Nanobody mutants against a ribonuclease P protein

The target is the ribonuclease P protein component from Desulfobotulus: MQGFFTKGDRLRKRGAFVKLSKTGTKVHSRYFLALFSGNAFSRPRVGITASRKVGNAVKRNRIKRLVREYFRTCGKMQVTGCLDIHVIAKREVVDQTSDRIFSSLQDLFEKIERRSGDLSA

The starting binder is a nanobody, numbered sequentially along its chain: QVQLVESGGGLVQPGGSLRLSCAASGFLIRLADMTWVRQAPGKGPEWIAVIGVDGTITRTDSTKGRFTISRDNAKNTLYLQMTSLKPEDTALYYCAKINHSTNEITYRGPGTQVTVSS

The two are predicted to dock like this:
Amino acid sequence: MQGFFTKGDRLRKRGAFVKLSKTGTKVHSRYFLALFSGNAFSRPRVGITASRKVGNAVKRNRIKRLVREYFRTCGKMQVTGCLDIHVIAKREVVDQTSDRIFSSLQDLFEKIERRSGDLSA
Amino acid sequence: QVQLVESGGGLVQPGGSLRLSCAASGFLIRLADMTWVRQAPGKGPEWIAVIGVDGTITRTDSTKGRFTISRDNAKNTLYLQMTSLKPEDTALYYCAKINHSTNEITYRGPGTQVTVSS
Repeated sequence: MQGFFTKGDRLRKRGAFVKLSKTGTKVHSRYFLALFSGNAFSRPRVGITASRKVGNAVKRNRIKRLVREYFRTCGKMQVTGCLDIHVIAKREVVDQTSDRIFSSLQDLFEKIERRSGDLSA
Repeated sequence: QVQLVESGGGLVQPGGSLRLSCAASGFLIRLADMTWVRQAPGKGPEWIAVIGVDGTITRTDSTKGRFTISRDNAKNTLYLQMTSLKPEDTALYYCAKINHSTNEITYRGPGTQVTVSS
């Protein structure tokens, strides 16, 4: 159970991304921006954008894979709310090690949890 | 959710040793830049040491190698080993999580008092 990234964990539909861009709460870490809002599902979901600013297709797919891995192993556990989360890689992520990327994602998800608690209050 | 709780302080004679501990919850120390800071009465905070995500250690010169930062990732705990303690080391010691981008503290603990006196 812990450690799997399932179909239900993915934020895929364009309508969900458009909604987040218009109404979502924004937070930053060193290598990532996130937009998030509550959802009607029983779990958090994550979608990832890595533009050409973060490199070629191989580098972009690596970033997406690392974000999904982080969410699967740690990020799911950091958020208590049922949130749709759009993670957007920043240019500064280029050629960073996995540990630095995961460190930035830990910071990002801490901010998501803190800000989602503020919205609930 | 994020908590840092220090322990291991107390009264010690000059020349003595102490090991301070900092138990972390709500985040993984392995994925964070961590630091020890001290604040003596009437003085501003003084940075002591940093251990980075990559394990790189940077120390202030003012302690002249007497203090060693370390961590146990399995226990999610940060340590400060202090040796050859002097009265001028008397201070409140706290651990903190650093924002890598700004070098600013994002979370700190309440601290543990170290008093070096005869």

All structures and binding changes here are computed predictions, not measurements.

1. What does R30N do to the binder, whose Arg30 in the CDR1 loop forms a salt bridge with target Asp99? The mutation is predicted to impair binding severely, and the mutant cannot be placed reliably on the target. Asparagine is shorter and uncharged, so losing the charge pair is the likely cause. The starting design remains the parent sequence.

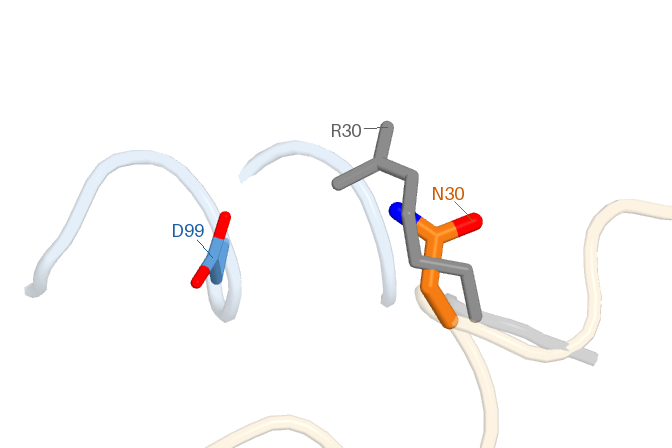
R30N is shown with target Asp99, with the old side chain in gray, the new one in orange and the target in blue. Throughout, dashed lines are the polar contacts of just the one model drawn; some don't hold up in repeat predictions, and the text doesn't count them.

2. How does L28H fare, given that binder Leu28 hydrogen-bonds to target Gln106 through its backbone? This mutant ranks lower than the parent sequence and is set aside. Its position on the target is uncertain, and since histidine could offer the same backbone bond, the contacts do not explain the drop.

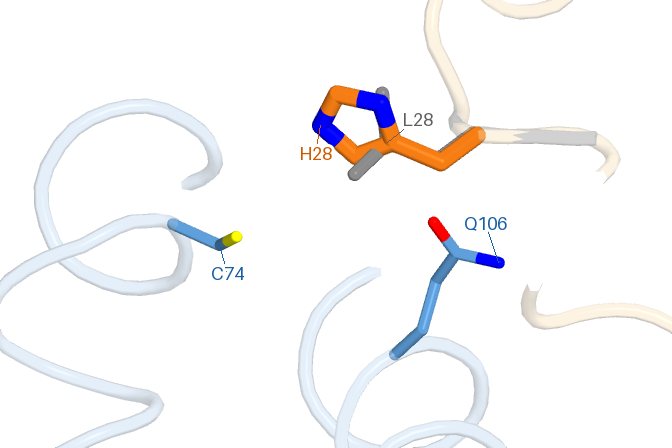
L28H is shown with target Cys74 and Gln106.

3. What happens with A32K, where the binder's small Ala32 only grazes target Ser103 and Gln106? Predicted binding is greatly reduced, so alanine stays. No convincing bound arrangement emerges, perhaps because a long lysine has too little room against this target helix.

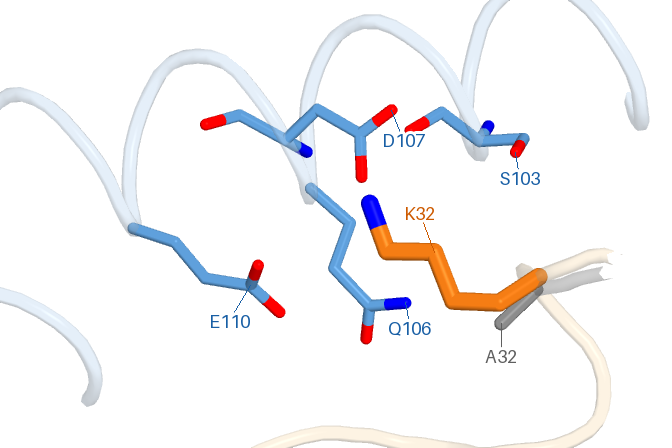
A32K is overlaid on the parent sequence's pose, with target Ser103, Gln106, Asp107 and Glu110.

4. What comes of L28S+K97H, which changes binder Leu28, backbone-bonded to target Gln106, and binder Lys97 in CDR3, salt-bridged to target Asp107 and Glu110? The mutant is expected to be a much weaker binder and is dropped. It has no dependable modelled complex. A short, mostly neutral histidine is probably a poor substitute for lysine between two acids, though either mutation could contribute.

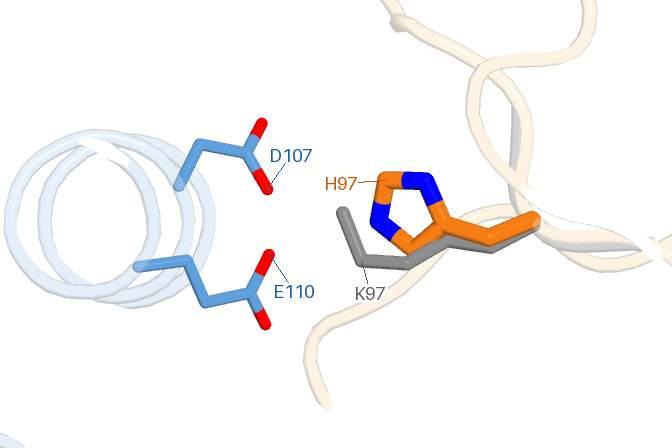
K97H is overlaid on the parent sequence's pose, with target Asp107 and Glu110.

5. Where does L31Y+H100S rank? Binder Leu31 rests against target Phe102, Ser103 and Gln106 and has a backbone hydrogen bond to Ser103, while binder His100 lies against target Arg30 and hydrogen-bonds to it and to target Arg100. Predicted binding is essentially unchanged, and the parent sequence stands. Binder Tyr31 keeps the Phe102 and Ser103 contacts but not the one with Gln106, and binder Ser100 makes a backbone hydrogen bond with target Arg30 and a hydrogen bond with target Asp107. Gains and losses may cancel.

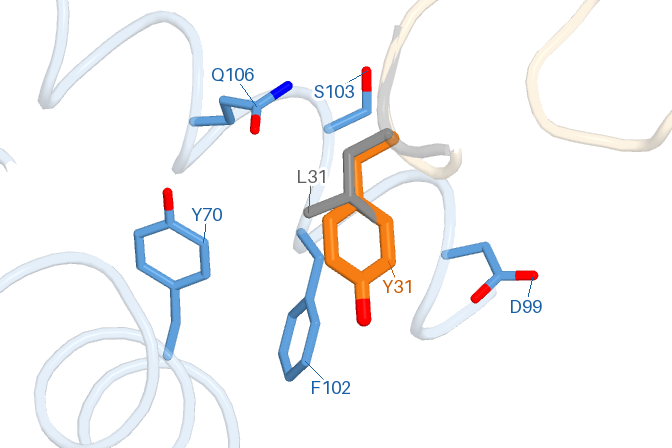
L31Y is shown with target Tyr70, Asp99, Phe102, Ser103 and Gln106.

6. Does N99D matter, when binder Asn99 in CDR3 has no lasting contact with the target? It is predicted to improve binding and joins the parent sequence. The new aspartate forms a salt bridge with target Lys111. It also sits near the negative target Asp107, but the attraction appears to outweigh that repulsion.

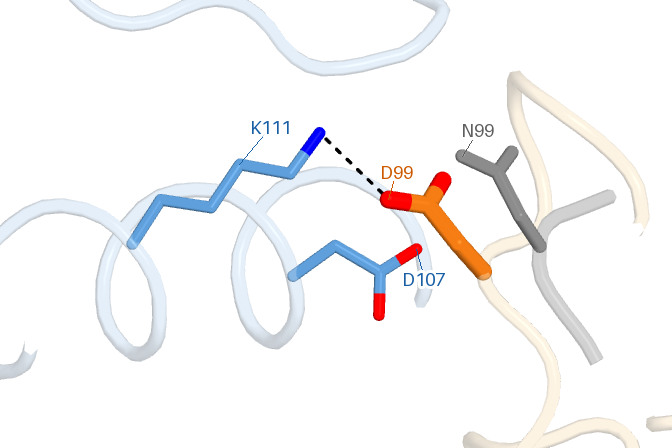
N99D is shown with target Asp107 and Lys111.

7. What is the effect of S101R, at a CDR3 serine that nestles against target Arg30? The mutant ranks far lower, and serine is retained. How it would bind is unclear, but a bulky, positive side chain beside a target arginine plausibly brings both crowding and repulsion.

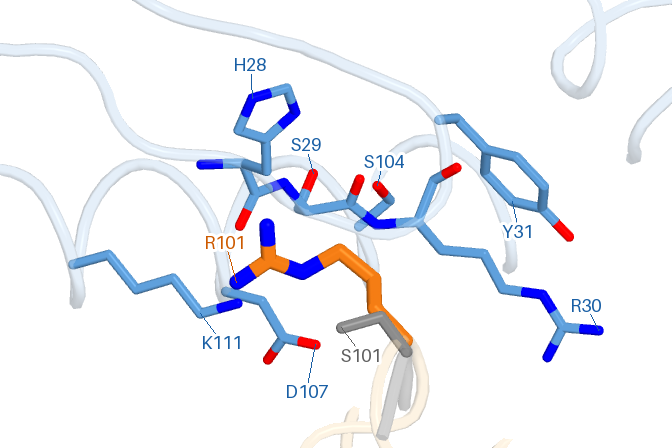
S101R is overlaid on the parent sequence's pose, with target residues including Ser29, Arg30, Tyr31 and Asp107.

8. How does H100S do alone, now that binder His100 simply leans on target Arg30? This mutant is expected to be a stronger binder and becomes the parent sequence. Binder Ser100 hydrogen-bonds to target Asp107, although binder Tyr107 loses its hydrogen bond to target Arg114. A small hydroxyl seems to suit the nearby acid. In the fifth mutant, L31Y or the absence of N99D may have hidden this benefit.

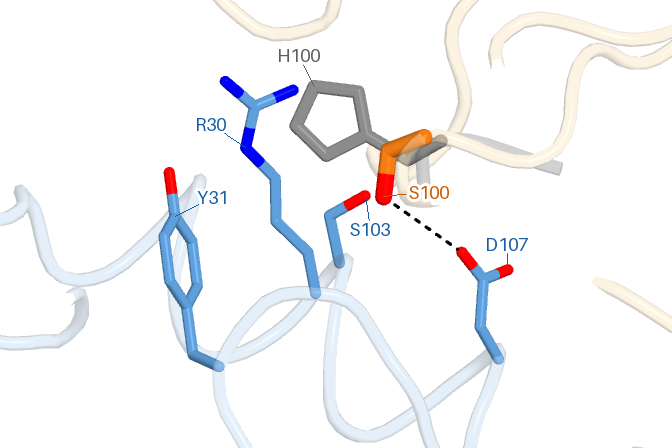
H100S is shown with target Arg30, Tyr31, Ser103 and Asp107.

9. What does V53S change in CDR2, where binder Val53 sits against target Asp99 and Ser103? Predicted binding falls sharply, so valine stays. Serine merely brushes Ser103, which suggests that valine's branched, nonpolar side chain fills space that the smaller residue leaves open.

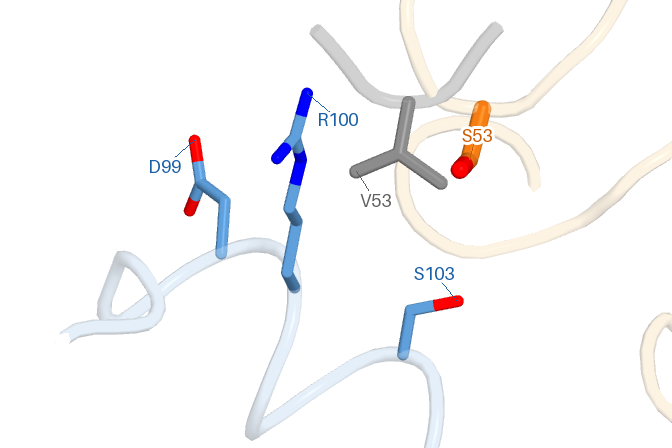
V53S is shown with target Asp99, Arg100 and Ser103.

10. What follows from G52R+D54E, when binder Gly52 makes no consistent contact and binder Asp54 forms a salt bridge with target Arg100? The pair ranks higher, and both mutations enter the parent sequence. Binder Glu54 keeps the bridge, while binder Arg52 only skims the same arginine. Elsewhere, binder Val53 now contacts target Arg100, and binder Tyr107 regains its bond to target Arg114. Glutamate's extra reach may let the loop settle better, but the two mutations cannot be credited separately.

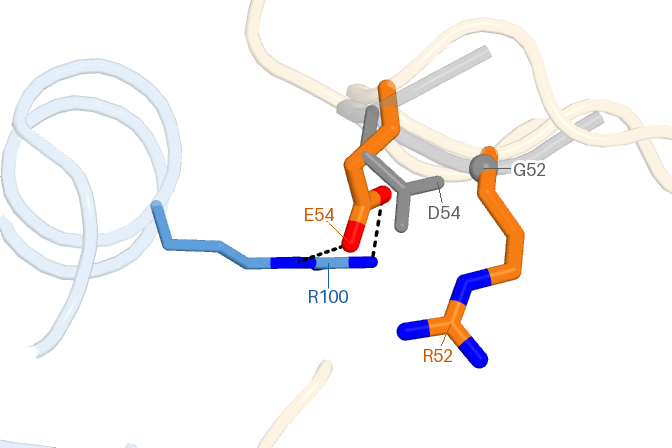
G52R+D54E is shown with target Arg100.

11. How does the binder respond to E54M, which puts methionine in place of the glutamate paired with target Arg100? Predicted binding is heavily reduced, and the mutation is not kept. The modelled placement is unreliable. Methionine has similar length but no charge, pointing to the salt bridge as what matters here.

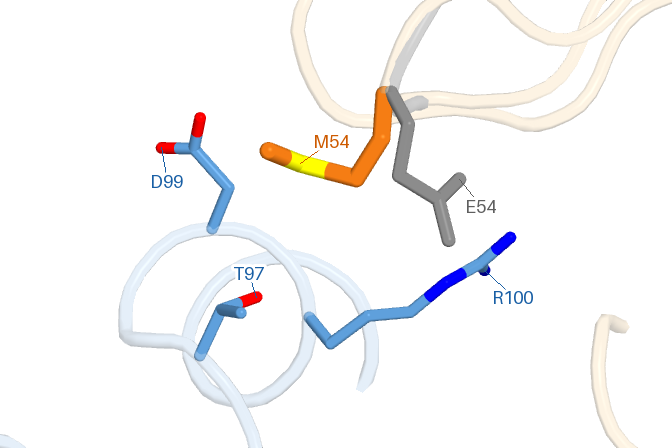
E54M is overlaid on the parent sequence's pose, with target Thr97, Asp99 and Arg100.

12. What about F27Y+D99A, with binder Phe27 lying against target Gln106 and binder Asp99 bridging to target Lys111 near target Asp107? The mutant is expected to be a weaker binder, leaving the parent sequence as it is. Binder Tyr27 still contacts Gln106, but binder Ala99 hardly reaches Asp107 and makes no bridge. That loss is the likelier cause, given the earlier gain from N99D, though a cost from tyrosine cannot be excluded.

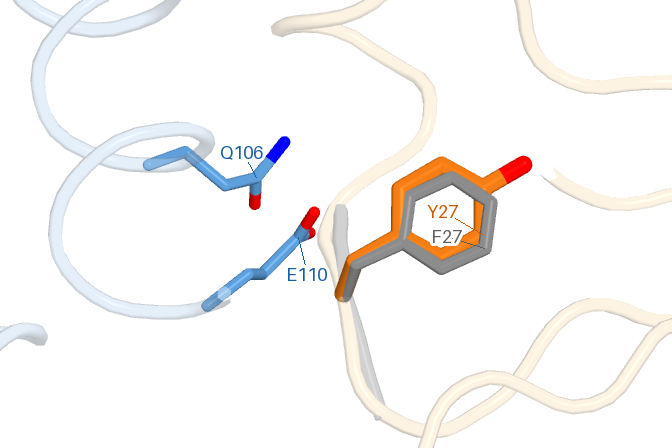
F27Y is shown with target Gln106 and Glu110.

13. How does L28S+R30N compare, altering the CDR1 residues that make a backbone bond to target Gln106 and a salt bridge to target Asp99? It ranks far below the parent sequence and goes no further. Binder Ser28 preserves the backbone bond, whereas binder Asn30 has no stable contact. The missing bridge fits the result for R30N alone, although L28S may add to the damage.

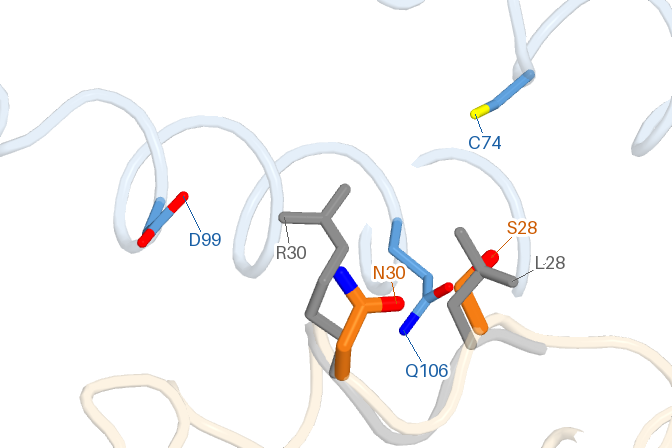
L28S+R30N is shown with target Cys74, Asp99 and Gln106.

14. What if E54Y sets an aromatic ring where binder Glu54 pairs with target Arg100? This is predicted to impair binding greatly, so glutamate remains. No trustworthy complex results. A ring can stack against arginine, but here that possibility apparently cannot replace a negative charge.

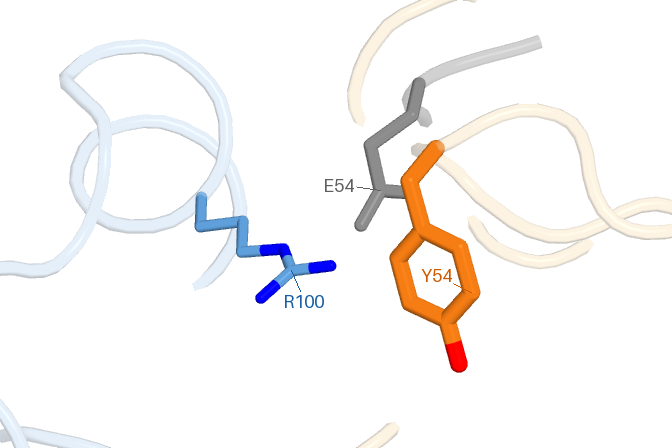
E54Y is shown with target Arg100.

15. And how does E54F fare, offering target Arg100 a ring without the hydroxyl in place of the same glutamate? It too ranks far lower and is discarded. Its binding position is again unresolved. Methionine, tyrosine and phenylalanine all remove the acid, the simplest explanation for their shared outcome.

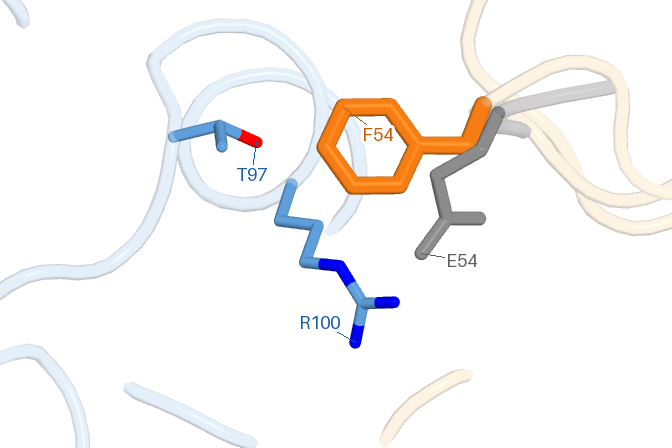
E54F is shown with target Thr97 and Arg100.

16. What results from R30N+A32S, where binder Arg30 bridges to target Asp99 and binder Ala32 lightly touches target Ser103 and Gln106? Predicted binding is reduced, and neither mutation is kept. Binder Asn30 again finds no regular partner, while binder Ser32 gains a hydrogen bond to Gln106. That bond may explain why the drop is milder than in the other R30N mutants, but A32S is never tested alone.

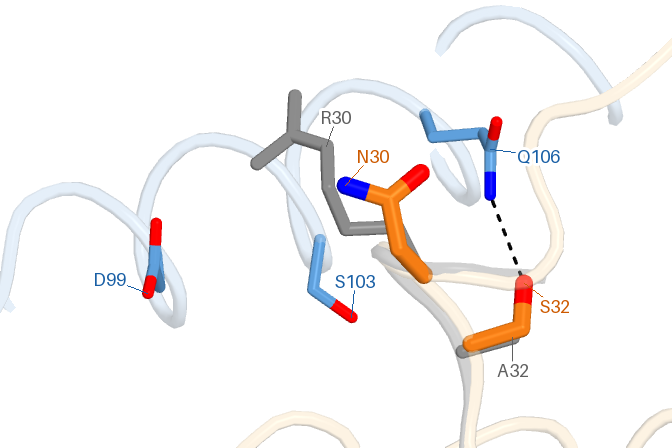
R30N+A32S is shown with target Asp99, Ser103 and Gln106.

17. What does A32L+R52Q do to two glancing contacts, binder Ala32 with target Ser103 and Gln106, and binder Arg52 with target Arg100? The mutant is expected to be a far weaker binder and is not carried forward. It cannot be positioned with confidence. Crowding by leucine would echo A32K, although the loss of Arg52 may also count.

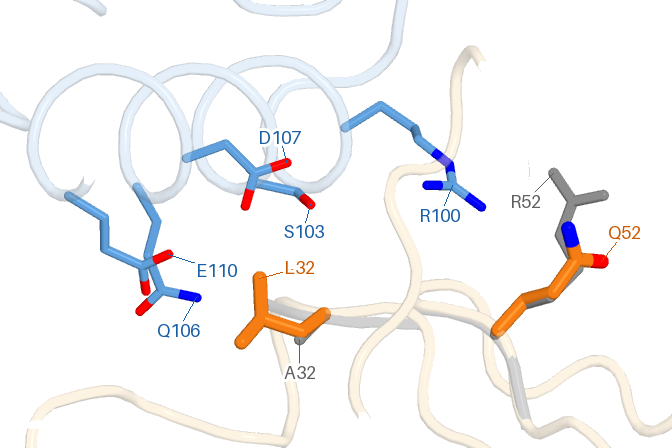
A32L+R52Q is overlaid on the parent sequence's pose, with target Arg100, Ser103, Gln106, Asp107 and Glu110.

The best design overall carries G52R+D54E+N99D+H100S: QVQLVESGGGLVQPGGSLRLSCAASGFLIRLADMTWVRQAPGKGPEWIAVIRVEGTITRTDSTKGRFTISRDNAKNTLYLQMTSLKPEDTALYYCAKIDSSTNEITYRGPGTQVTVSS

It ranks far higher than the starting design, and its interface is predicted with moderate confidence.

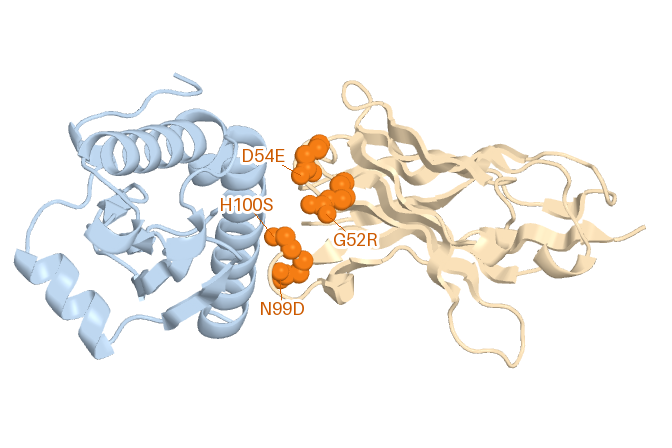
The final complex is shown with the target in pale blue, the binder in pale orange and the side chains of G52R+D54E+N99D+H100S as orange spheres.

The predictions favor a binder that matches the charges along the target's helical surface from Asp99 to Arg114. On the positive side, binder Arg30 pairs with target Asp99, and binder Lys97 with target Asp107 and Glu110. On the negative side, binder Asp33 and Glu54 pair with target Arg100, and binder Asp99 with target Lys111.

Around these pairs, they favor nonpolar packing from binder Phe27 on target Gln106, binder Leu31 on target Phe102 and Ser103, and binder Val53 on target Asp99 and Arg100. Binder Leu28 and Tyr107 add hydrogen bonds to target Gln106 and Arg114, respectively. Small side chains suit binder positions 32, 100 and 101, with Ser100 bonding to target Asp107.

The changes to avoid in the binder, by these predictions, are removing the charge at position 30 or 54 (and probably 97 or 99), shrinking Val53 to serine, putting histidine at 28, and placing a long side chain at 32 or an arginine at 101.